Target, a response regulatory domain-containing protein from Chloroflexota: MNLTFITNHKGEAEPLKANTMAKILFIDDDTHTLSLMEQIALILGHSAILCPTAKDAMRMALETLPDLIMLDIHMQELNGFDVVKHLRNDEITMKTPIIILSASEPDFETEKAISVGADGFLPKPLTIRDLETVVAKFNI
Starting binder, a nanobody: QVQLQESGGGLVQPGGSLRLSCAASGTIIENQNMGWYRQAPGKERELVASISIFDVTRYAESVEGRFTISRDNVKNTLYLQMNSLKPEDTAMYYCRDYNSNSWGQGTQVTVSS

In silico complex, binder last:
Amino acid sequence: MNLTFITNHKGEAEPLKANTMAKILFIDDDTHTLSLMEQIALILGHSAILCPTAKDAMRMALETLPDLIMLDIHMQELNGFDVVKHLRNDEITMKTPIIILSASEPDFETEKAISVGADGFLPKPLTIRDLETVVAKFNI
Amino acid sequence: QVQLQESGGGLVQPGGSLRLSCAASGTIIENQNMGWYRQAPGKERELVASISIFDVTRYAESVEGRFTISRDNVKNTLYLQMNSLKPEDTAMYYCRDYNSNSWGQGTQVTVSS
């Protein structure tokens, strides 16, 4: 955790904000997409954990204890719905914010994943502003 | 405890407009992912539009450009503005809160020539 200070309008020192390095688990079977999302996280001062297969998602979440999970809904081996269900059924991961990354086209799997505990969705490709918004929304 | 009540349906001529409302209680819709579905007689219920907690909206191909999902967080109400209505839009329309998996009772929209 990094803390910085500024002088407010009354001349008093106050923290600008707590600069917290968040640990973000990215789950997507496209390694080029994972690399780009890693770069976005690093630009914002966060660390990225890259999970290229859905079958490893639960293990990596338990091993790394991320502050945020960003999950592609459509992966070749398992869909993101099953990953969300597993994460929500474990007391260690059940409260971790989960954001679905999906194509701009409507799809049933994104809404189904939210119905079982995902917290929201954003379109691919992820942007710097998108990640800032998620971090702010969940106070990460 | 989450309750959703749709209103604003009715009979309209092709090319007309309607605005559906979904009043929510027992939840704060600003923090919910919400959607509109419809079911025509003899058909399965289908997703029409959705809105995420980040205000990202998505639309079924059949309604894109004609329908707009929105919400008023002060009134705790979800909306569906339906323009350029067609007979194929005739259905019972349902509001859904995805996070609680709650549904409203529906409001009928009938587009007849």
């Amino acid at each position: 955790m990094n803390l910085t200070f500024i002088t407010n309008h009354k001349g008093e020192a106050e923290p600008l904000k707590a600069n917290t390095m968040a640990k973000i688990l990215f789950i997507d079977d496209d390694t080029h997409t994972l690399s780009l999302m890693e770069q976005i996280a690093l630009i914002l001062g966060h660390s990225a954990i890259l999970c290229p297969t859905a079958k490893d998602a639960m293990r990596m979440a338990l091993e790394t204890l991320p502050d945020l999970i960003m999950l592609d809904i459509h992966m070749q081996e398992l869909n993101g719905f099953d990953v969300v269900k597993h994460l929500r059924n474990d007391e260690i991961t059940m409260k971790t914010p989960i954001i679905i990354l999906s194509a701009s086209e409507p799809d049933f799997e994104t809404e189904k994943a939210i119905s079982v505990g995902a917290d929201g969705f954003l379109p691919k490709p992820l942007t710097i502003r998108d990640l800032e918004t998620v971090v702010a929304k969940f106070n990460i | 405890q989450v309750q959703l009540q749709e209103s604003g349906g009715g009979l309209v001529q092709p090319g007309g407009s309607l605005r559906l409302s979904c009043a929510a209680s027992g939840t704060i819709i600003e923090n919910q992912n919400m959607g509109w579905y419809r079911q025509a007689p003899g058909k399965e219920r289908e997703l029409v539009a959705s809105i995420s907690i980040f205000d990202v909206t998505r639309y079924a191909e059949s309604v894109e450009g004609r329908f707009t999902i929105s919400r008023d967080n002060v009134k705790n109400t979800l909306y569906l503005q339906m323009n350029s209505l067609k007979p194929e839009d005739t259905a019972m329309y349902y509001c859904r809160d995805y996070n609680s998996n709650s549904w409203g009772q529906g409001t009928q929209v009938t587009v007849s020539s």

Residues are numbered sequentially along each chain as shown. No assay was run: the structures are models, and every gain or loss in binding described here is a computed prediction.

The site on the target combined a greasy pocket with a charged rim. I99, L122, T133, V134, K137 and F138 lined the pocket, with G120 and F121 beside it. E105, D107 and E111 brought negative charge, while I114 and S115 offered a smaller patch on a helix. The starting binder placed F54, in CDR2, in the pocket, with I53 against G120, K137 and F138. S52 packed on F121 and hydrogen-bonded to its backbone. R58 reached the acidic rim, N33 of CDR1 hydrogen-bonded to the backbone of D119, and Y98 of CDR3 lay on E111 and I114.

The first mutant carried R58->K, near the end of CDR2, and was inferior by the score, so the starting design remained the running best. R58 had formed salt bridges with the target's D107 and E111, hydrogen-bonded to the backbone of E105, and packed on P106 and F121. The model could not place the mutant reliably, so K58's own contacts are unknown. Lysine keeps the positive charge, so charge alone does not explain the loss.

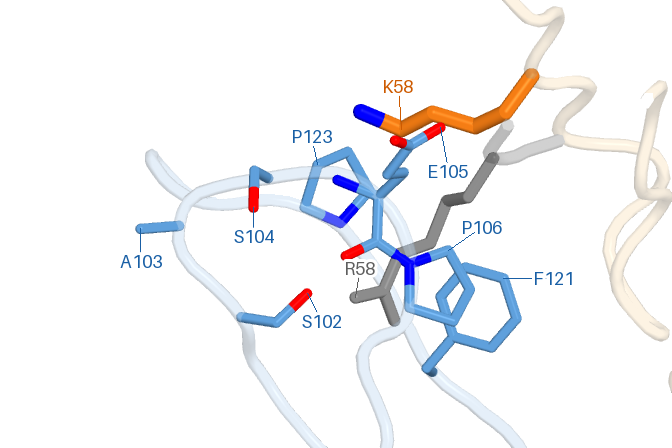
R58->K in close-up, with the old side chain gray, the new one orange, and the target's S102, A103, S104, E105, P106, F121 and P123 blue. These views use one predicted model apiece and draw its polar contacts as dashes; the text follows the consensus of the predictions, so the two can differ.

Next came F54->Q, in the middle of CDR2. This replacement was predicted to weaken binding severely, and it was dropped. F54 had filled the pocket, touching I99, G120, F121, L122, T133, V134 and K137. No trustworthy arrangement emerged for Q54. A likely reason is that a polar amide is a poor substitute for an aromatic ring among apolar side chains.

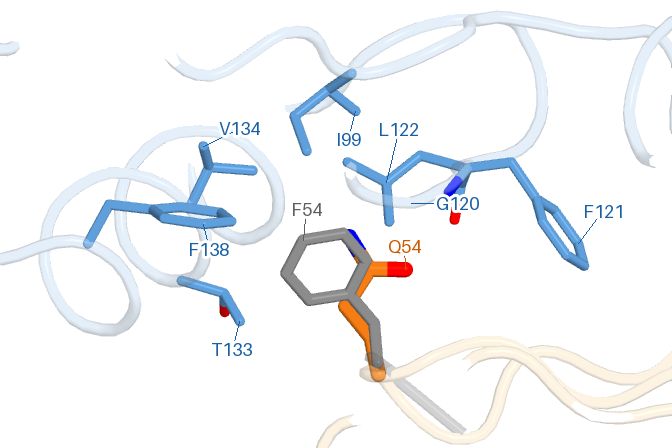
F54->Q laid onto the earlier design's pose, with the target's I99, G120, F121, L122, T133, V134 and F138.

In CDR3, N101->D was superior by the score and became the running best. N101 had made no steady contact with the target, whereas D101 packed on S115. The hydrogen bond from the binder's S50 to E111 disappeared. The small polar contact with S115 may have helped, but one new contact set against one lost bond does not fully account for the gain.

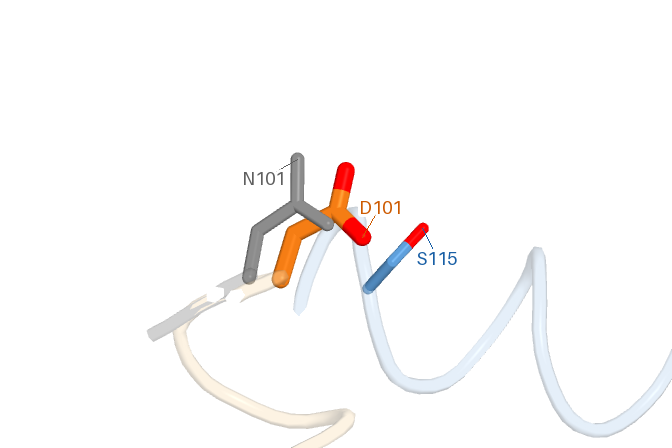
N101->D in close-up, with the target's S115.

I53->N, beside F54 in CDR2, was then tried on the D101 design. The mutant was far inferior by the score, and I53 stayed. That isoleucine had packed on G120, K137 and F138; the model gave no dependable position for N53. Exchanging an apolar side chain for a polar one probably cost favorable packing, particularly against F138.

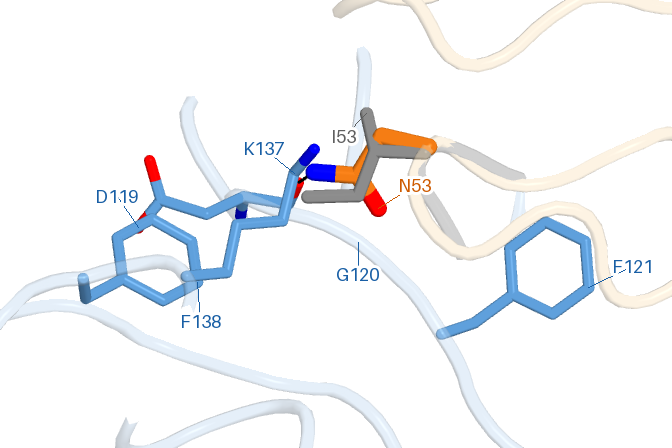
I53->N in close-up, with the target's D119, G120, F121, K137 and F138.

Two neighboring CDR2 replacements followed together, I51->V and S52->T. The pair was predicted to weaken binding, and the running best stood. I51 had only grazed F121, and V51 made no steady contact. T52 still packed on F121 but lost the hydrogen bond to its backbone. N99 gained packing on I114 and a hydrogen bond to the backbone of D119, while L47, I53 and V56 each lost a contact. The missing bond at position 52 may have contributed, though the two replacements cannot be separated.

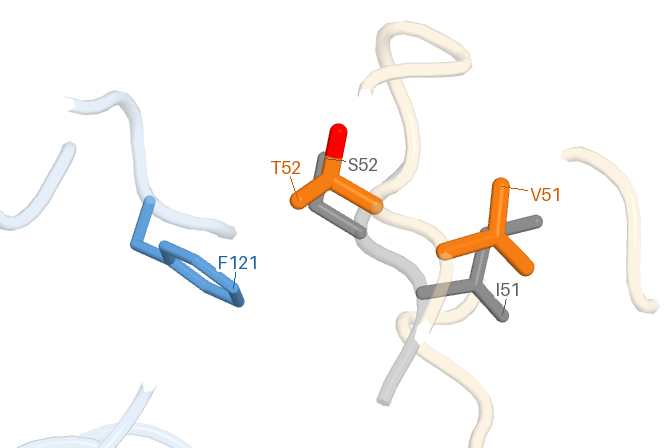
S52->T and I51->V in close-up, with the target's F121.

Y98->L, in CDR3, was predicted to strengthen binding, and L98 joined D101 in the running best. Y98 and L98 packed on the same two target residues, E111 and I114. The one listed gain was elsewhere, where N99 now packed on I114. Leucine's apolar side chain is compatible with I114, but the contacts do not clearly explain the improvement.

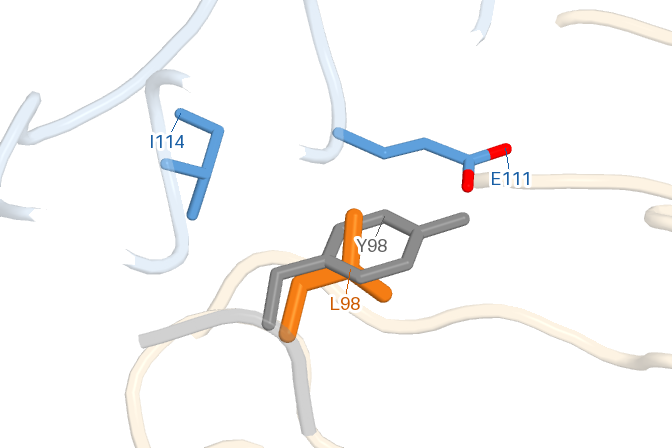
Y98->L in close-up, with the target's E111 and I114.

A single change at position 52, S52->N, gave a mutant inferior by the score, so serine was retained. N52 kept both the packing on F121 and the hydrogen bond to its backbone. D101 packed on S115, but V56 lost P123 and R58 lost F121. The larger amide may have disturbed its neighbors, since its own contacts were preserved.

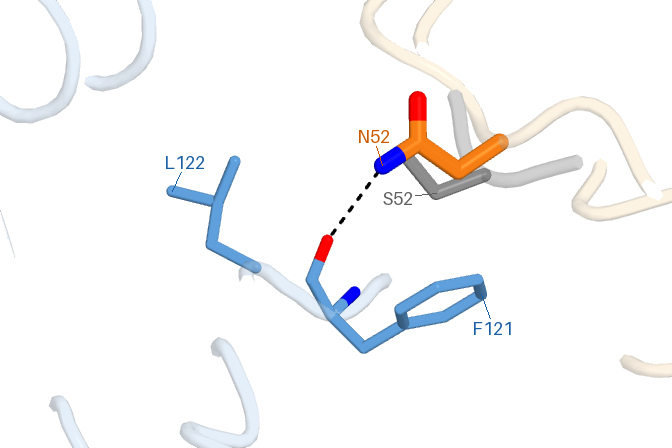
S52->N in close-up, with the target's F121 and L122.

Position 54 was tested again with F54->G. Binding was predicted to be far weaker, and the replacement was rejected. In the running best, F54 touched I99, G120, L122, T133, V134, K137 and F138. Glycine has no side chain to fill that space, which probably explains the loss, although no reliable pose was available for the mutant.

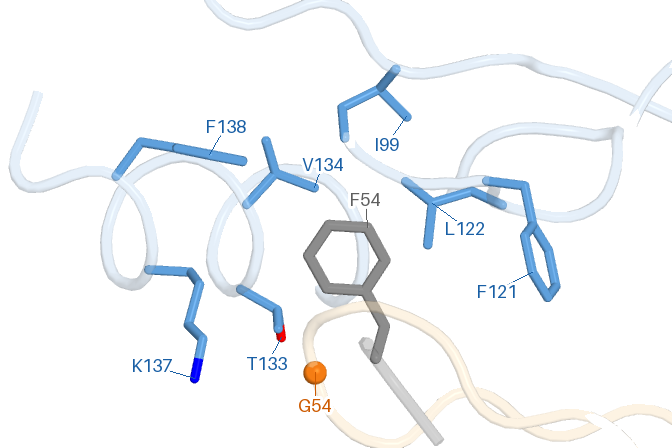
F54->G in close-up, with the target's I99, F121, L122, T133, V134, K137 and F138.

With S52->L, a bulkier apolar residue took the serine's place. This mutant was far inferior by the score and was not carried forward. S52 had packed on F121 and hydrogen-bonded to its backbone. Leucine's side chain cannot make such a bond, a plausible part of the cost, but the model could not say with confidence where L52 went.

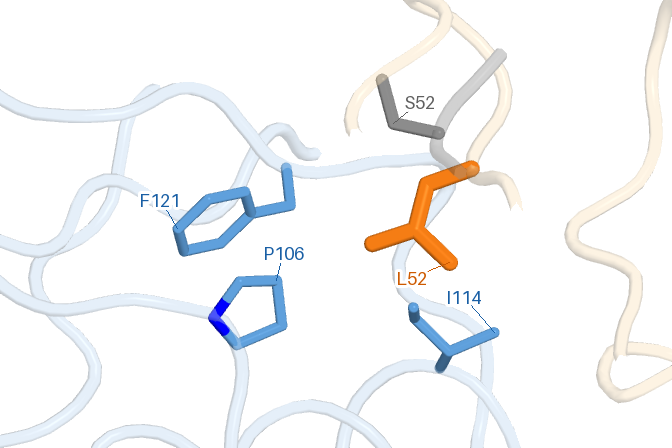
S52->L in close-up, with the target's P106, I114 and F121.

F54->V kept an apolar side chain at the pocket but made it smaller. The prediction was again much weaker binding, and F54 remained. V54 still packed on L122, T133 and K137, but the contacts with I99, G120, V134 and F138 were gone. Valine was probably too small to fill the space the phenyl ring had occupied.

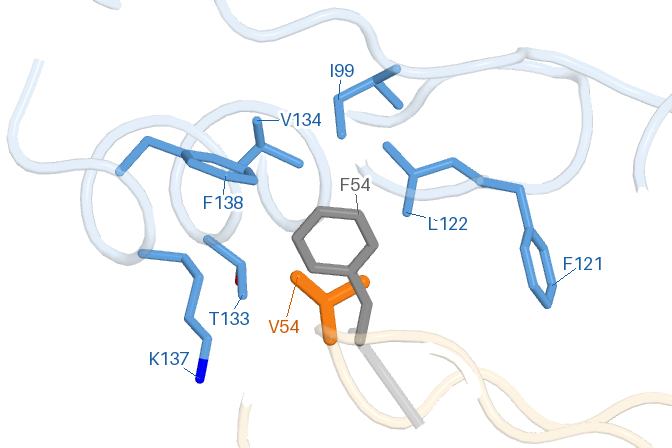
F54->V in close-up, with the target's I99, F121, L122, T133, V134, K137 and F138.

S52->F put an aromatic ring beside F121. It was inferior by the score, leaving the running best unchanged. F52 packed on P106, T110, I114 and F121, but the serine's hydrogen bond was lost. R58 gained a hydrogen bond to the backbone of P106, packing on D107 and a salt bridge with E111. Against this, N33 lost F121, Y37 lost E111 and L47 lost P106. The bulky ring may have gained its contacts at its neighbors' expense.

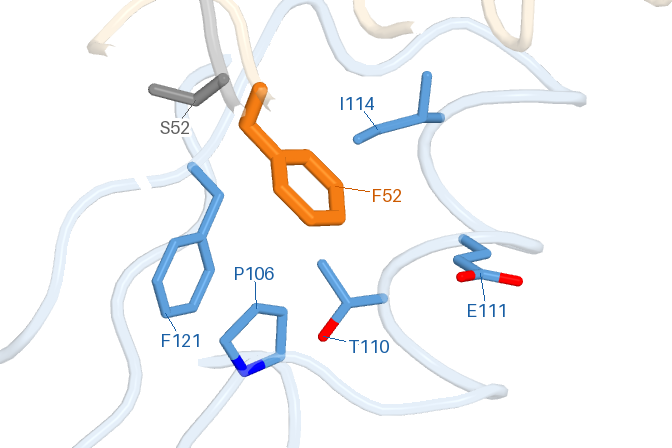
S52->F in close-up, with the target's P106, T110, E111, I114 and F121.

R58->K returned, now alongside D101 and L98. Here the mutant was superior by the score, and K58 entered the running best. R58 had been hydrogen-bonding to S102 and to the backbone of A103 while packing on S104, P106 and F121. K58 kept all of these, added packing on E105 and formed a salt bridge with D107. That added charge pairing may explain the gain. The same replacement had ranked lower in the starting design, so its value appeared to depend on the surrounding residues.

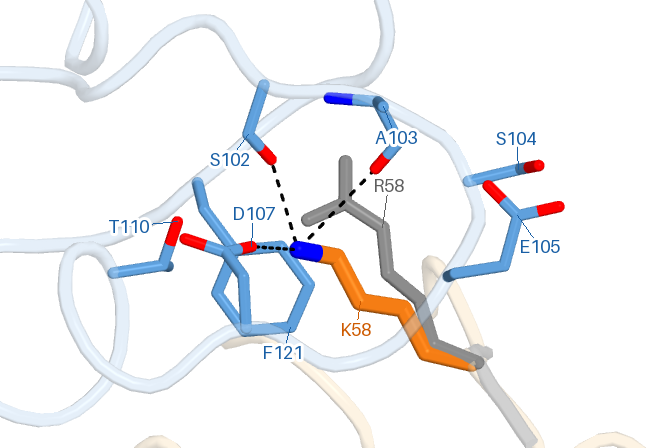
R58->K in close-up, with the target's S102, A103, S104, E105, D107, T110 and F121.

Two CDR3 replacements were then combined, R96->I and L98->Y. Together they were predicted to strengthen binding, and both were kept. R96 had formed a salt bridge with E111; I96 only packed on it. Y98 retained E111 and I114, added F121, and formed a backbone-to-backbone hydrogen bond with S115. Y37 and R45 gained packing on F108, and L47 on D107, while Y37 let go of E111 and I53 of K137. The broader packing may have outweighed the lost salt bridge, but neither replacement can claim the gain alone.

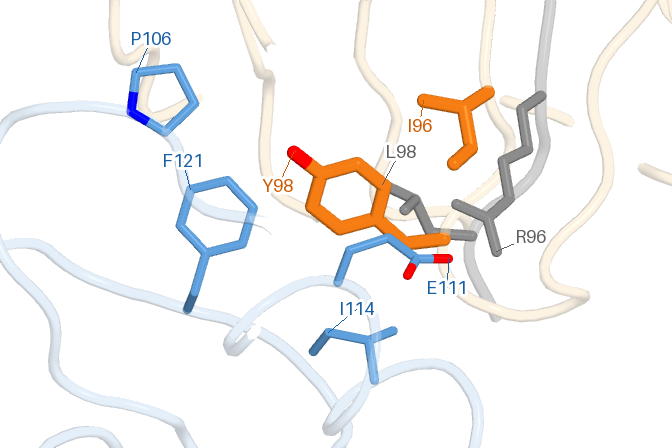
L98->Y and R96->I in close-up, with the target's P106, E111, I114 and F121.

N33->S in CDR1 was paired with Y59->W at the end of CDR2. The double mutant was far inferior by the score, and neither change was adopted. N33 had packed on I114 and F121 and hydrogen-bonded to the backbone of D119; Y59 had made only slight contact with S104, E105 and P106. No pose for the mutant could be trusted. The shorter S33 may have given up the asparagine's contacts, but W59 could also have done harm.

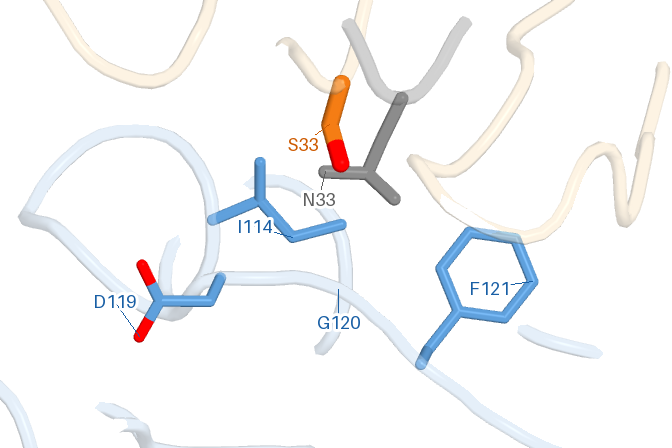
N33->S in close-up, with the target's I114, D119, G120 and F121.

F54->G was repeated in the updated CDR3 background. It was once more predicted to weaken binding greatly, and the running best held. F54 now packed on I99, L122, T133, V134, K137 and F138, and the model found no convincing placement for G54. As before, an unfilled pocket is the likely explanation.

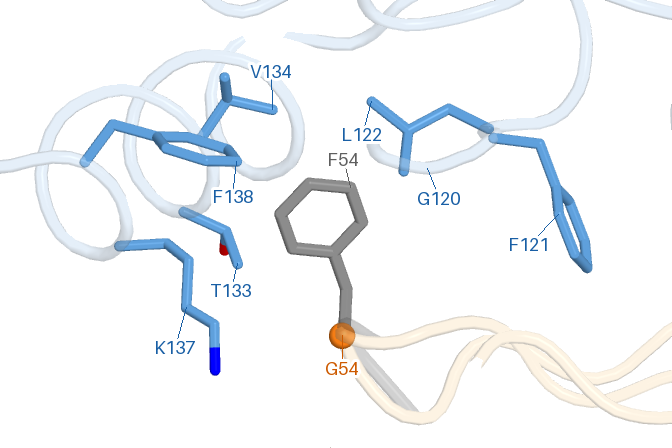
F54->G laid onto the earlier design's pose, with the target's G120, F121, L122, T133, V134, K137 and F138.

S52->Y and V56->I together enlarged two CDR2 side chains. The mutant was far inferior by the score and was discarded. Y52 packed on P106, F121 and P123, where S52 had touched only F121. I56 kept L122 but exchanged P123 for D130 and T133. The binder shifted on the target: I53 reached I99 and L122, and K58 paired with D130, but N33 lost both I114 and its bond to D119, and Y37 lost F108. The added bulk may have forced this shift, with the blame shared between the two replacements.

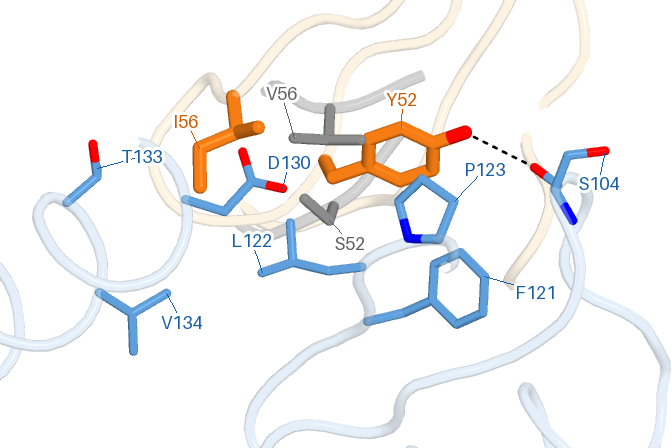
V56->I and S52->Y in close-up, with the target's S104, F121, L122, P123, D130, T133 and V134.

The best design overall was therefore the starting binder with R58->K, R96->I and N101->D, position 98 having returned to tyrosine. It was predicted to bind far better than the start, with a confidently modelled interface.

Final binder: QVQLQESGGGLVQPGGSLRLSCAASGTIIENQNMGWYRQAPGKERELVASISIFDVTKYAESVEGRFTISRDNVKNTLYLQMNSLKPEDTAMYYCIDYNSDSWGQGTQVTVSS

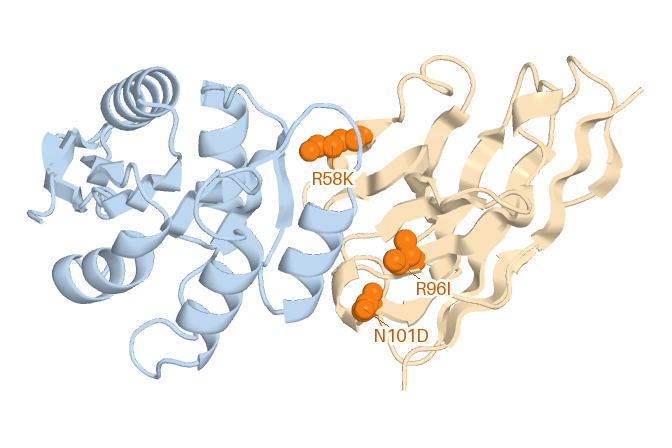
The whole final complex, with the target pale blue, the binder pale orange, and the side chains that differ from the start shown as orange spheres.

For this target, the predictions favor a large aromatic residue at position 54, filling the pocket formed by I99, L122, T133, V134, K137 and F138. Glutamine, glycine and valine all fell far short there. Beside it, position 53 favored apolar isoleucine over polar asparagine. Position 52 favored a small serine against F121: asparagine, leucine and phenylalanine each ranked lower alone, as did threonine and tyrosine in company with other changes.

Position 58 called for a positive side chain near the acidic loop, with lysine preferred only in the later background. In CDR3, isoleucine at 96 and tyrosine at 98 worked as a pair over E111, I114 and F121, though leucine at 98 had also done well earlier. Aspartate at 101 was favored beside S115, despite lying near the like-charged E111. Asparagine at 33 looked worth keeping for I114, F121 and the backbone of D119, but its only test included a second change. Above all, the predictions advise against shrinking or adding polarity at the pocket, and against adding bulk at position 52.